A nanobody against a putative quinol monooxygenase from Vibrio

What should a binder do with a leucine that sits on a helix, greasy and exposed, with a lysine close by on the same helix? That leucine is the centre of the site considered here, on a putative quinol monooxygenase from Vibrio. Around it lie more nonpolar helix residues, a loop carrying a glutamate, and a strand whose edge offers its backbone. The binder is a nanobody, a single antibody domain that reaches its target mainly through three loops, CDR1, CDR2 and CDR3. All structures and binding effects here are computed, not measured, and any of them could be wrong.

Target sequence: MSNINIIATLHTSAFSKESVRTAMKTVESLSRLEDGCIKYDLYEISEEFKGLPSTGGDFLVIETWKDQESLDRHAKSEHFLNLVSKFNEEELKITVQIINKLK
Starting nanobody sequence: EVQLAESGGGLVEPGGSLRLSCAASGRISGFAFRGWGRQAPGKQRELVATIFIGGDTIYVDSVKGRFTISRDNAKNTVYLQMNSLKPEDTAVYYCNAFLEIDPGTYGVSWGQGTQVTVSS

Predicted structure:
């Protein structure tokens, strides 16, 4: 079975960023306890680096799930629902990409 | 863009019933779930019930057995049947949708709310 690799980019507002940071640390901890969660690592996206501007987004999660069933359970989890429902679309947007390792 | 409109709130005695409706209009493709939250005076908004695109439902413990979420996809409408209402259920009820707002990007939209008051 192939694992599912995801990059989730979190876009916040100046006013919601710290609330999202706090909420995501809880989600990270709880997601790592889920059956079928192989990786769930939260990162803050760096501001400008050596004159190169940031490409957008405030936080990023690198996720690996055992299979589609495990990912589907995560998407219905209380901690995920609480995260996405705590904010409106101006306070939190999530861009999701499924990625595959090149061979 | 999606617009969510709640209706069906009102004043009811303890033990009574109400049925809330939430009609969605505009661009409603790509949603993952719809649902209901509520906010009592001086409290944070809490989730009440969620229905996922595949039909699964989840409820907060305080309403299990009393509230039922359902949908009519032809009308793009979600319902909350509230039975055995208690004074503690008094709140503004908001419907929501978690949907694709740009390709690959998701967020939650909320309606304007409908007042439910349970008092003797």
């Amino acid at each position: 079975m192939s694992n599912i690799n995801i990059i989730a980019t979190l876009h916040t507002s100046a006013f919601s960023k710290e609330s999202v940071r706090t909420a995501m640390k809880t989600v990270e901890s709880l997601s790592r306890l889920e059956d079928g969660c192989i990786k769930y690592d939260l990162y803050e996206i760096s501001e400008e680096f050596k004159g190169l501007p940031s490409t957008g987004g405030d936080f990023l999660v690198i996720e690996t799930w055992k299979d589609q069933e495990s990912l589907d359970r995560h998407a219905k989890s209380e901690h995920f629902l609480n995260l996405v429902s705590k904010f409106n679309e101006e306070e939190l947007k999530i861009t999701v990409q499924i990625i595959n390792k090149l061979k | 863009e999606v617009q969510l409109a709640e209706s069906g709130g009102g004043l009811v005695e303890p033990g009574g019933s109400l049925r809330l409706s939430c009609a969605a209009s505009g661009r409603i493709s790509g949603f993952a779930f719809r649902g209901w939250g509520r906010q009592a005076p001086g409290k944070q908004r809490e989730l009440v019930a969620t229905i996922f695109i595949g039909g699964d439902t989840i409820y907060v413990d305080s309403v299990k057995g009393r509230f039922t979420i359902s949908r009519d996809n032809a009308k793009n409408t979600v319902y909350l049947q509230m039975n055995s209402l208690k004074p503690e259920d008094t709140a503004v009820y908001y419907c929501n949708a978690f949907l694709e707002i740009d390709p690959g990007t998701y967020g939650v939209s909320w309606g304007q709310g409908t007042q439910v008051t349970v008092s003797s």

Residues are numbered sequentially along each chain. The leucine is the target's Leu81 and its lysine neighbour is Lys76. In the starting design, binder Phe33, Leu47 and Phe52 pack against Leu81, while binder Asp56 forms a salt bridge with Lys76. In CDR3, Phe98 covers the target's Phe80 and Val84, and Gly104 and Tyr106 pair backbone to backbone with the strand at Val96 and Ile94. This is the first baseline.

What if CDR3 becomes more polar, with Asn96Thr + Phe98Asn? Predicted binding is essentially unchanged, so the baseline stays. Asn96 made only a marginal contact with target Ser85, and Thr96 makes none that lasts. Phe98 gives up its packing on Phe80 and Val84, and Asn98 finds no replacement. Binder Asp56 now also packs on Lys76, which may offset part of the loss.

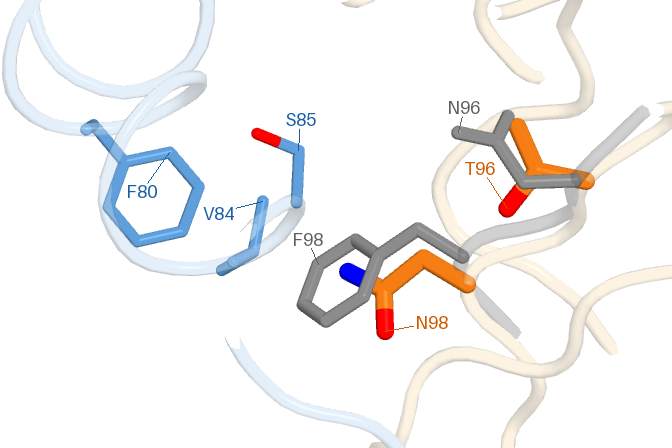
Asn96Thr + Phe98Asn beside target Phe80, Val84 and Ser85, with old side chains gray, new ones orange and target residues blue. These views use one predicted model apiece and draw its polar contacts as dashes; the description keeps to bonds found in a majority of the models.

How does the site respond to Phe52Ala in CDR2 + Thr105Glu in CDR3? This candidate is a far poorer predicted binder, and the baseline is kept. Phe52 packed on Lys76 and Leu81; Thr105 packed on Lys93 and hydrogen-bonded to Thr95. The variant's own pose is too uncertain to read new contacts from. Alanine is much smaller than phenylalanine, so lost cover over Leu81 is a plausible cause, though the pair is not separated.

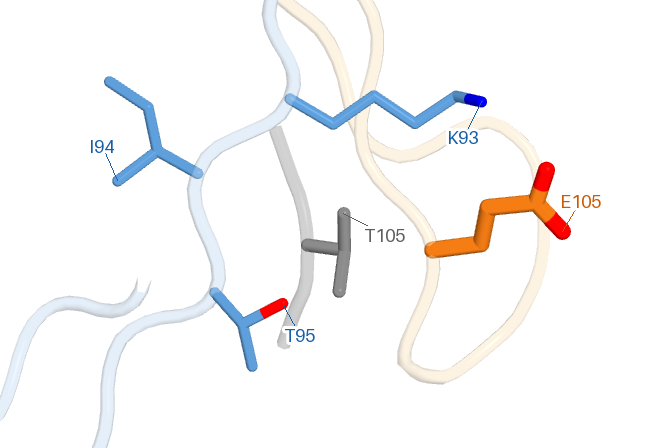
Thr105Glu, laid onto the earlier design's pose, near target Lys93, Ile94 and Thr95.

Can two loop positions without steady contacts be put to use, through Gly54Asp in CDR2 + Leu99His in CDR3? Predicted binding is improved, and this candidate becomes the baseline. Asp54 forms a salt bridge with Lys76, and His99 hydrogen-bonds to Glu89 of the target. Binder Ile101 also comes to pack on Glu89. Opposite charges attract, so Asp54 probably helps, but His99 arrived with it and the credit cannot be divided.

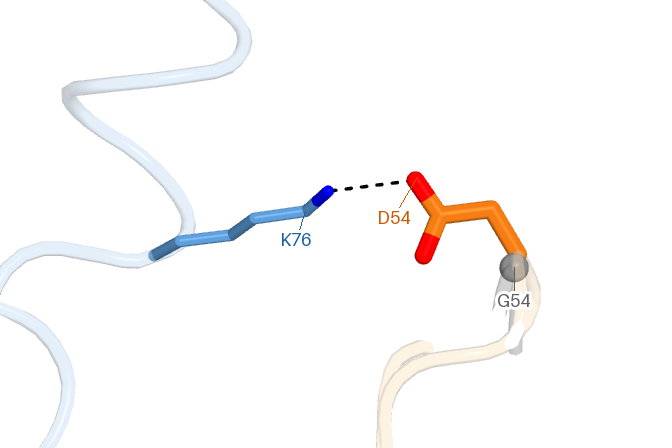
Gly54Asp facing target Lys76.

What follows from Gly104Ser + Thr105Glu, side by side in CDR3? The pair is expected to reduce affinity, so the baseline does not move. Ser104 keeps the backbone pairing with Val96. Glu105 still packs on Lys93 but no longer hydrogen-bonds to Thr95, and binder Leu47 loses its packing on Ser85. The lost hydrogen bond may matter more than the acid's attraction to the lysine.

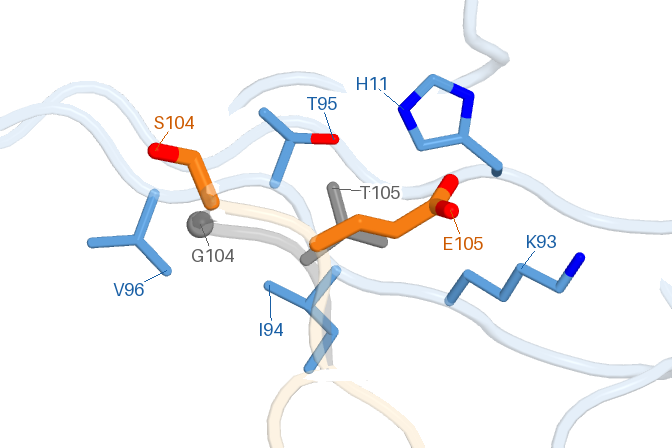
Gly104Ser + Thr105Glu along the target strand, near Lys93, Thr95 and Val96.

Would the site accept more polar side chains at two nonpolar positions, Phe33His in CDR1 + Val108Thr in CDR3? It is a better predicted binder, and both mutations are carried forward. His33 still packs on Leu81 but leaves Val84. Thr108 swaps packing on Val84 for a side-chain hydrogen bond to that residue's backbone, and keeps its own backbone pairing with Glu89. That added hydrogen bond is a likely source of the gain, though not a proven one.

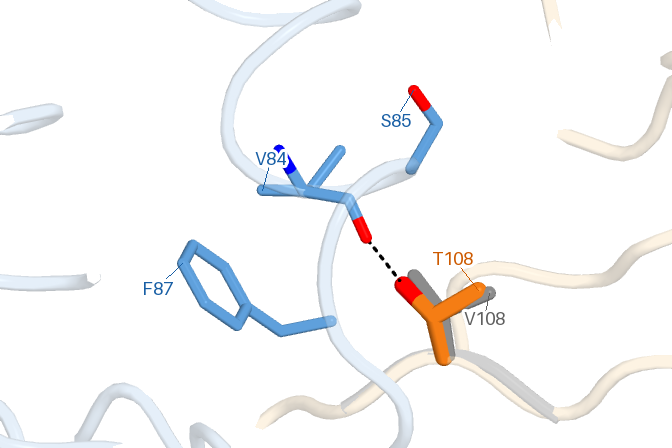
Val108Thr near target Val84, Ser85 and Phe87.

What does an acid do near the strand, in Tyr106Asp + Ser109Asn? Predicted binding is greatly reduced, and the baseline stands. Tyr106 paired through its backbone with Ile94, while Ser109 only brushed Glu89. No reliable pose emerges for the variant, so the fate of those contacts is unknown. A charged side chain probably suits the surroundings of nonpolar Ile94 poorly.

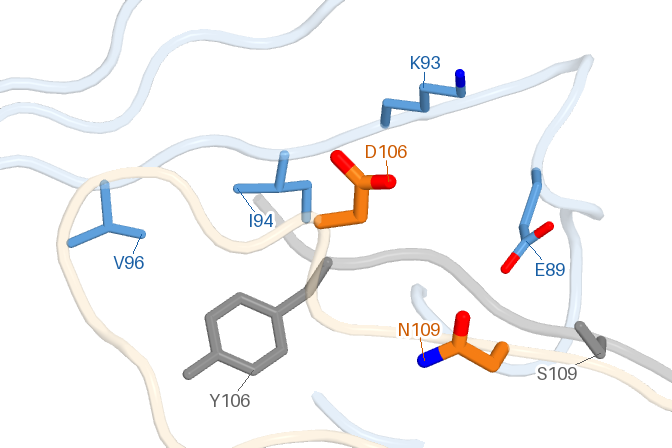
Tyr106Asp + Ser109Asn near target Glu89, Lys93, Ile94 and Val96.

Does shape matter if the chemistry is milder, as in Asp54Thr + Phe98Ile? This candidate is expected to reduce affinity severely, and it is set aside. Thr54 has no charge, and the salt bridge with Lys76 is gone. Ile98 keeps Val84 but loses Phe80. Binder His33 also lets go of Leu81, while Ile58 begins to pack there. The lost charge pairing may contribute, but these contacts do not fully explain so large a drop.

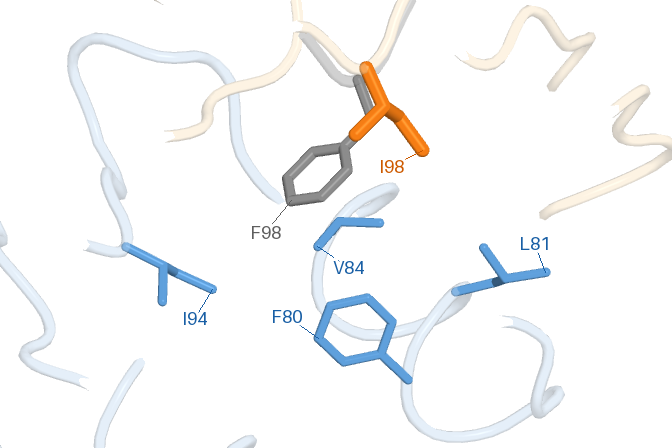
Phe98Ile near target Phe80, Leu81, Val84 and Ile94.

And if position 54 returns to glycine, in Asp54Gly + Ser109Asn? Predicted binding stays about level, and the baseline is retained. Gly54 has no steady contact, so its salt bridge with Lys76 disappears, while Asn109 grazes Glu89 much as Ser109 did. Asp56 still faces Lys76, which may be why the loss is tolerated.

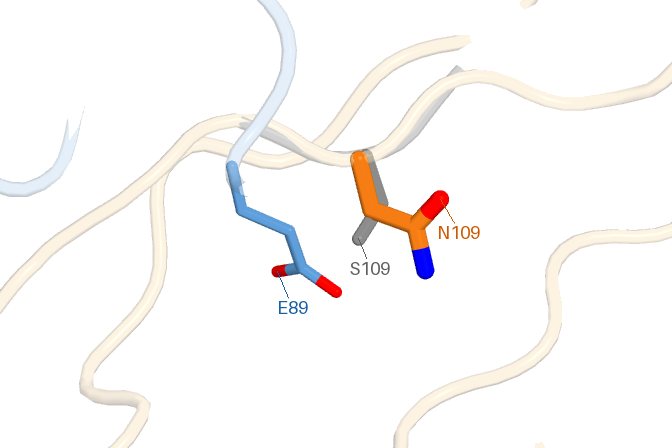
Ser109Asn beside target Glu89.

How much side chain does CDR3 need at Ile101Ala + Tyr106Val? Less proves a poorer predicted binder, and the baseline remains. Ile101 packed on Glu89 and Lys93; Ala101 hardly reaches either. Val106 keeps the backbone pairing with Ile94 and packs on it too, as does binder Thr105. Those gains do not make up the difference, perhaps because the small alanine leaves Glu89 and Lys93 less covered.

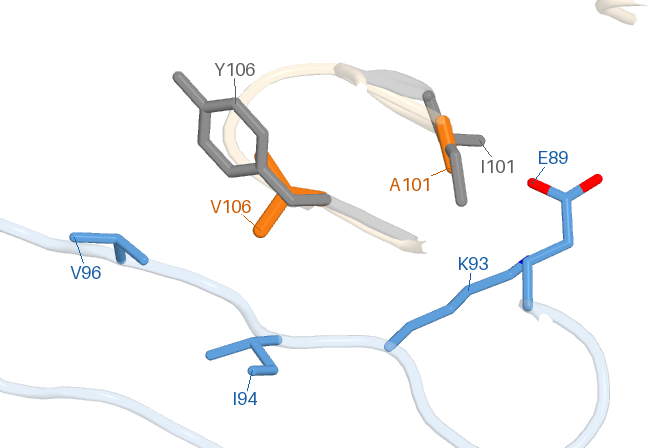
Ile101Ala + Tyr106Val near target Glu89, Lys93, Ile94 and Val96.

What happens when positive charge enters both loops, with Thr50Lys in CDR2 + Phe98Arg in CDR3? The prediction is a much poorer binder, so nothing is carried forward. Thr50 packed on Leu81, and Phe98 on Phe80 and Val84. The variant has no dependable pose to compare. Charged side chains are probably unwelcome against such nonpolar neighbours.

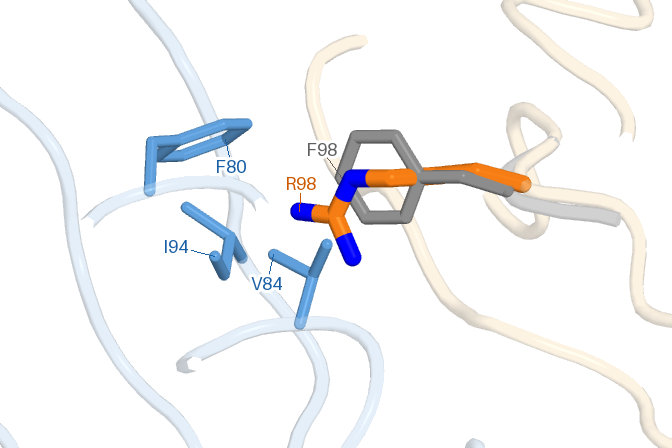
Phe98Arg, laid onto the earlier design's pose, near target Phe80, Val84 and Ile94.

Now consider two aromatic replacements, Ile58Phe in CDR2 + Tyr106Phe in CDR3: what do they bring? The pair is expected to enhance affinity, and it becomes the baseline. Ile58 packed on Lys76; Phe58 packs on Glu78 and Leu81 instead. Phe106 keeps the backbone pairing with Ile94. His99 loses its hydrogen bond to Glu89, and the side-chain hydrogen bond from binder Trp110 moves from the backbone of Ser85 to that of Phe87. The larger nonpolar surface over Leu81 probably helps.

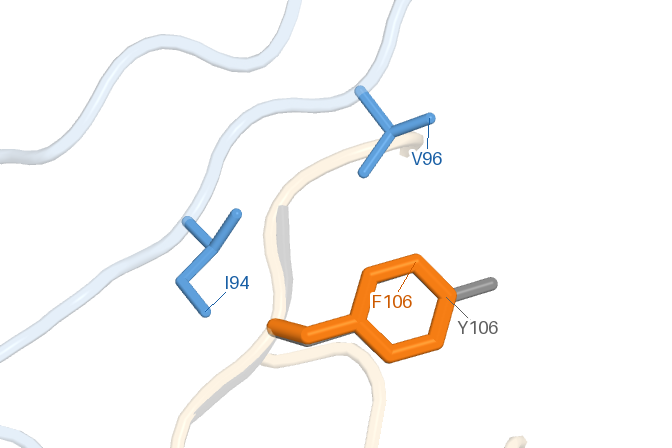
Tyr106Phe near target Ile94 and Val96.

Is the new aromatic in CDR2 dispensable, as Phe58Ile + Gly104Val asks? Predicted binding is reduced, and the baseline holds. Ile58 makes only slight contact with Lys76 and Leu81, and the packing on Glu78 is lost. Val104 preserves the backbone pairing with Val96. Lost cover at position 58 is the likelier reason, but Gly104Val cannot be cleared.

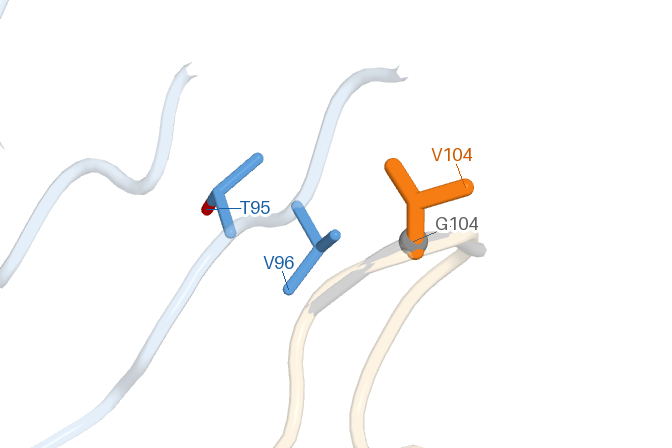
Gly104Val near target Thr95 and Val96.

Can charge replace an aromatic in Phe52Asp, joined by Thr108Ile? It is a poorer predicted binder, and the baseline is unchanged. Asp52 gains a salt bridge with Lys76 but gives up packing on Leu81. Ile108 packs on Val84 and keeps its backbone pairing with Glu89, but loses the side-chain hydrogen bond to the backbone of Val84. Another acid near Lys76 seems not to repay what is lost.

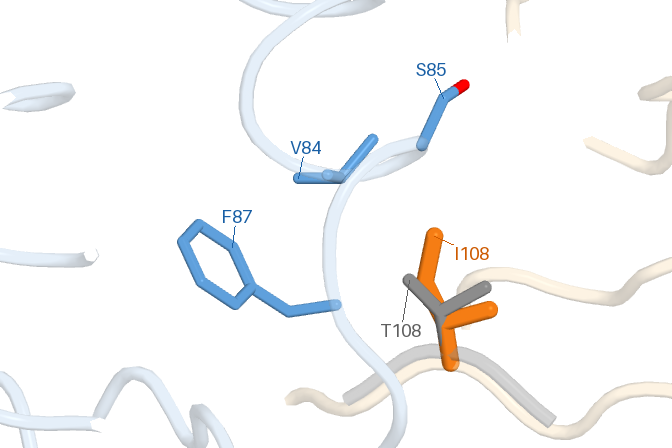
Thr108Ile near target Val84, Ser85 and Phe87.

What about His33Met in CDR1 + Ser109Gly in CDR3? No real change in affinity is expected, and the baseline stays. Met33 packs on Phe80 as well as Leu81. Gly109 loses the hydrogen bond to Glu89, while binder His99 gains one there. These exchanges may roughly cancel.

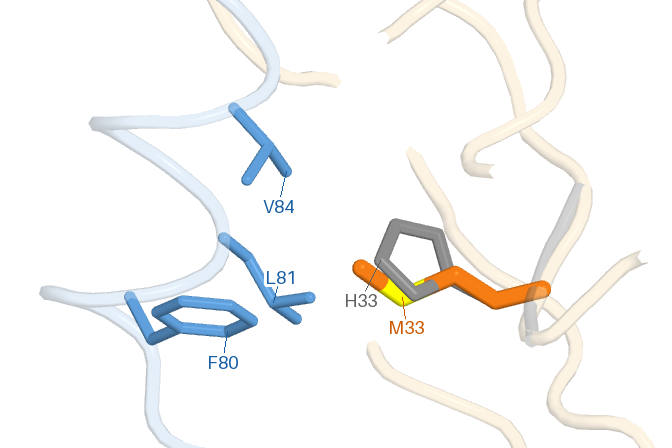
His33Met near target Phe80, Leu81 and Val84.

Is bigger better, in Phe58Trp + Thr108Arg? The answer is a large predicted loss of affinity, and the baseline is kept. Trp58 still packs on Glu78 and Leu81. Arg108 keeps both of Thr108's hydrogen bonds and adds packing on Val84 and Ser85. Yet binder Thr50 loses Leu81, and Trp110 loses its hydrogen bond to the backbone of Phe87. The added bulk may disturb these neighbours, though the contacts alone do not account for the size of the loss.

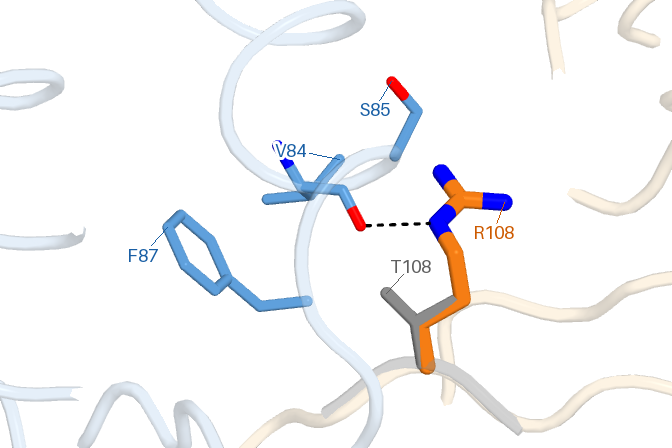
Thr108Arg near target Val84, Ser85 and Phe87.

Do changes away from the contact surface matter, such as Ile28Val + Phe31Ile in CDR1? Predicted binding is about the same, so the baseline does not change. Neither position has a steady target contact before or after. His99 regains its hydrogen bond to Glu89, with no clear benefit.

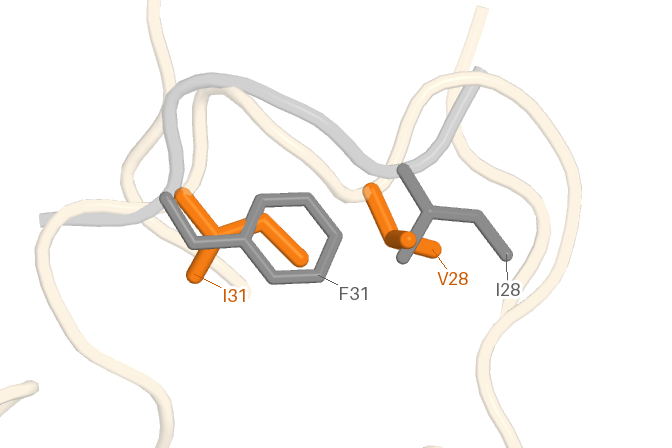
Ile28Val + Phe31Ile in CDR1, with no target residue close enough to be drawn.

Finally, what if CDR2 is refitted with Thr50Met + Phe58Val? This candidate is expected to reduce affinity, and the baseline survives. Met50 only skims Leu81 and Ser85, and Val58 has no steady contact where Phe58 covered Glu78 and Leu81. Trp110 also loses its hydrogen bond to the backbone of Phe87. Valine is probably too small to replace phenylalanine here.

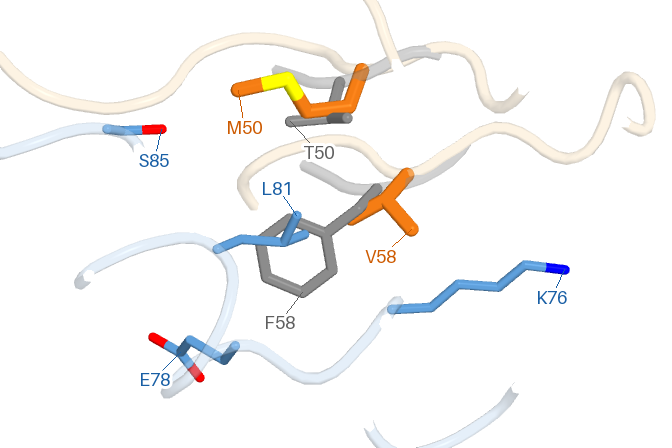
Thr50Met + Phe58Val near target Lys76, Glu78, Leu81 and Ser85.

The best design is therefore the one that took up Ile58Phe + Tyr106Phe, on top of Gly54Asp + Leu99His and Phe33His + Val108Thr. It is predicted to bind far better than the starting design.

Final nanobody sequence: EVQLAESGGGLVEPGGSLRLSCAASGRISGFAHRGWGRQAPGKQRELVATIFIDGDTFYVDSVKGRFTISRDNAKNTVYLQMNSLKPEDTAVYYCNAFHEIDPGTFGTSWGQGTQVTVSS

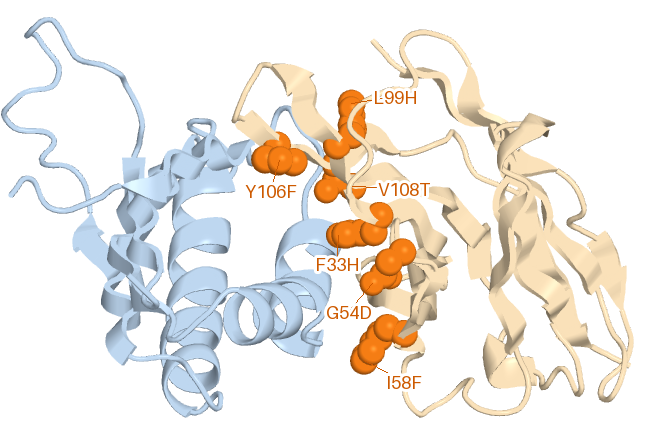
The whole final complex, target pale blue and binder pale orange, with side chains that differ from the start as orange spheres.

So what does this target want from a binder? Around Leu81, the predictions favor phenylalanine at binder positions 52 and 58. Alanine or aspartate at 52, and isoleucine, valine or tryptophan at 58, all appear in poorer pairs. Small Thr50 is also best left alone, since lysine and methionine there do no better. Lys76 welcomes acids at 54 and 56, but Asp54 looks helpful rather than essential.

Along the strand, they favor an aromatic at 106, Gly104 and Thr105 beside it, and Ile101 over Lys93 and Glu89. Threonine suits 108, where it bonds to the backbone of Val84. Avoid aspartate at 106, and arginine at 98 or 108. Phe98 covers Phe80 and Val84, yet asparagine there was tolerated in the starting design. Positions 28, 31, 33 and 109 look more forgiving. Because the mutations came in pairs, each of these preferences is a lead to test singly, not a settled rule.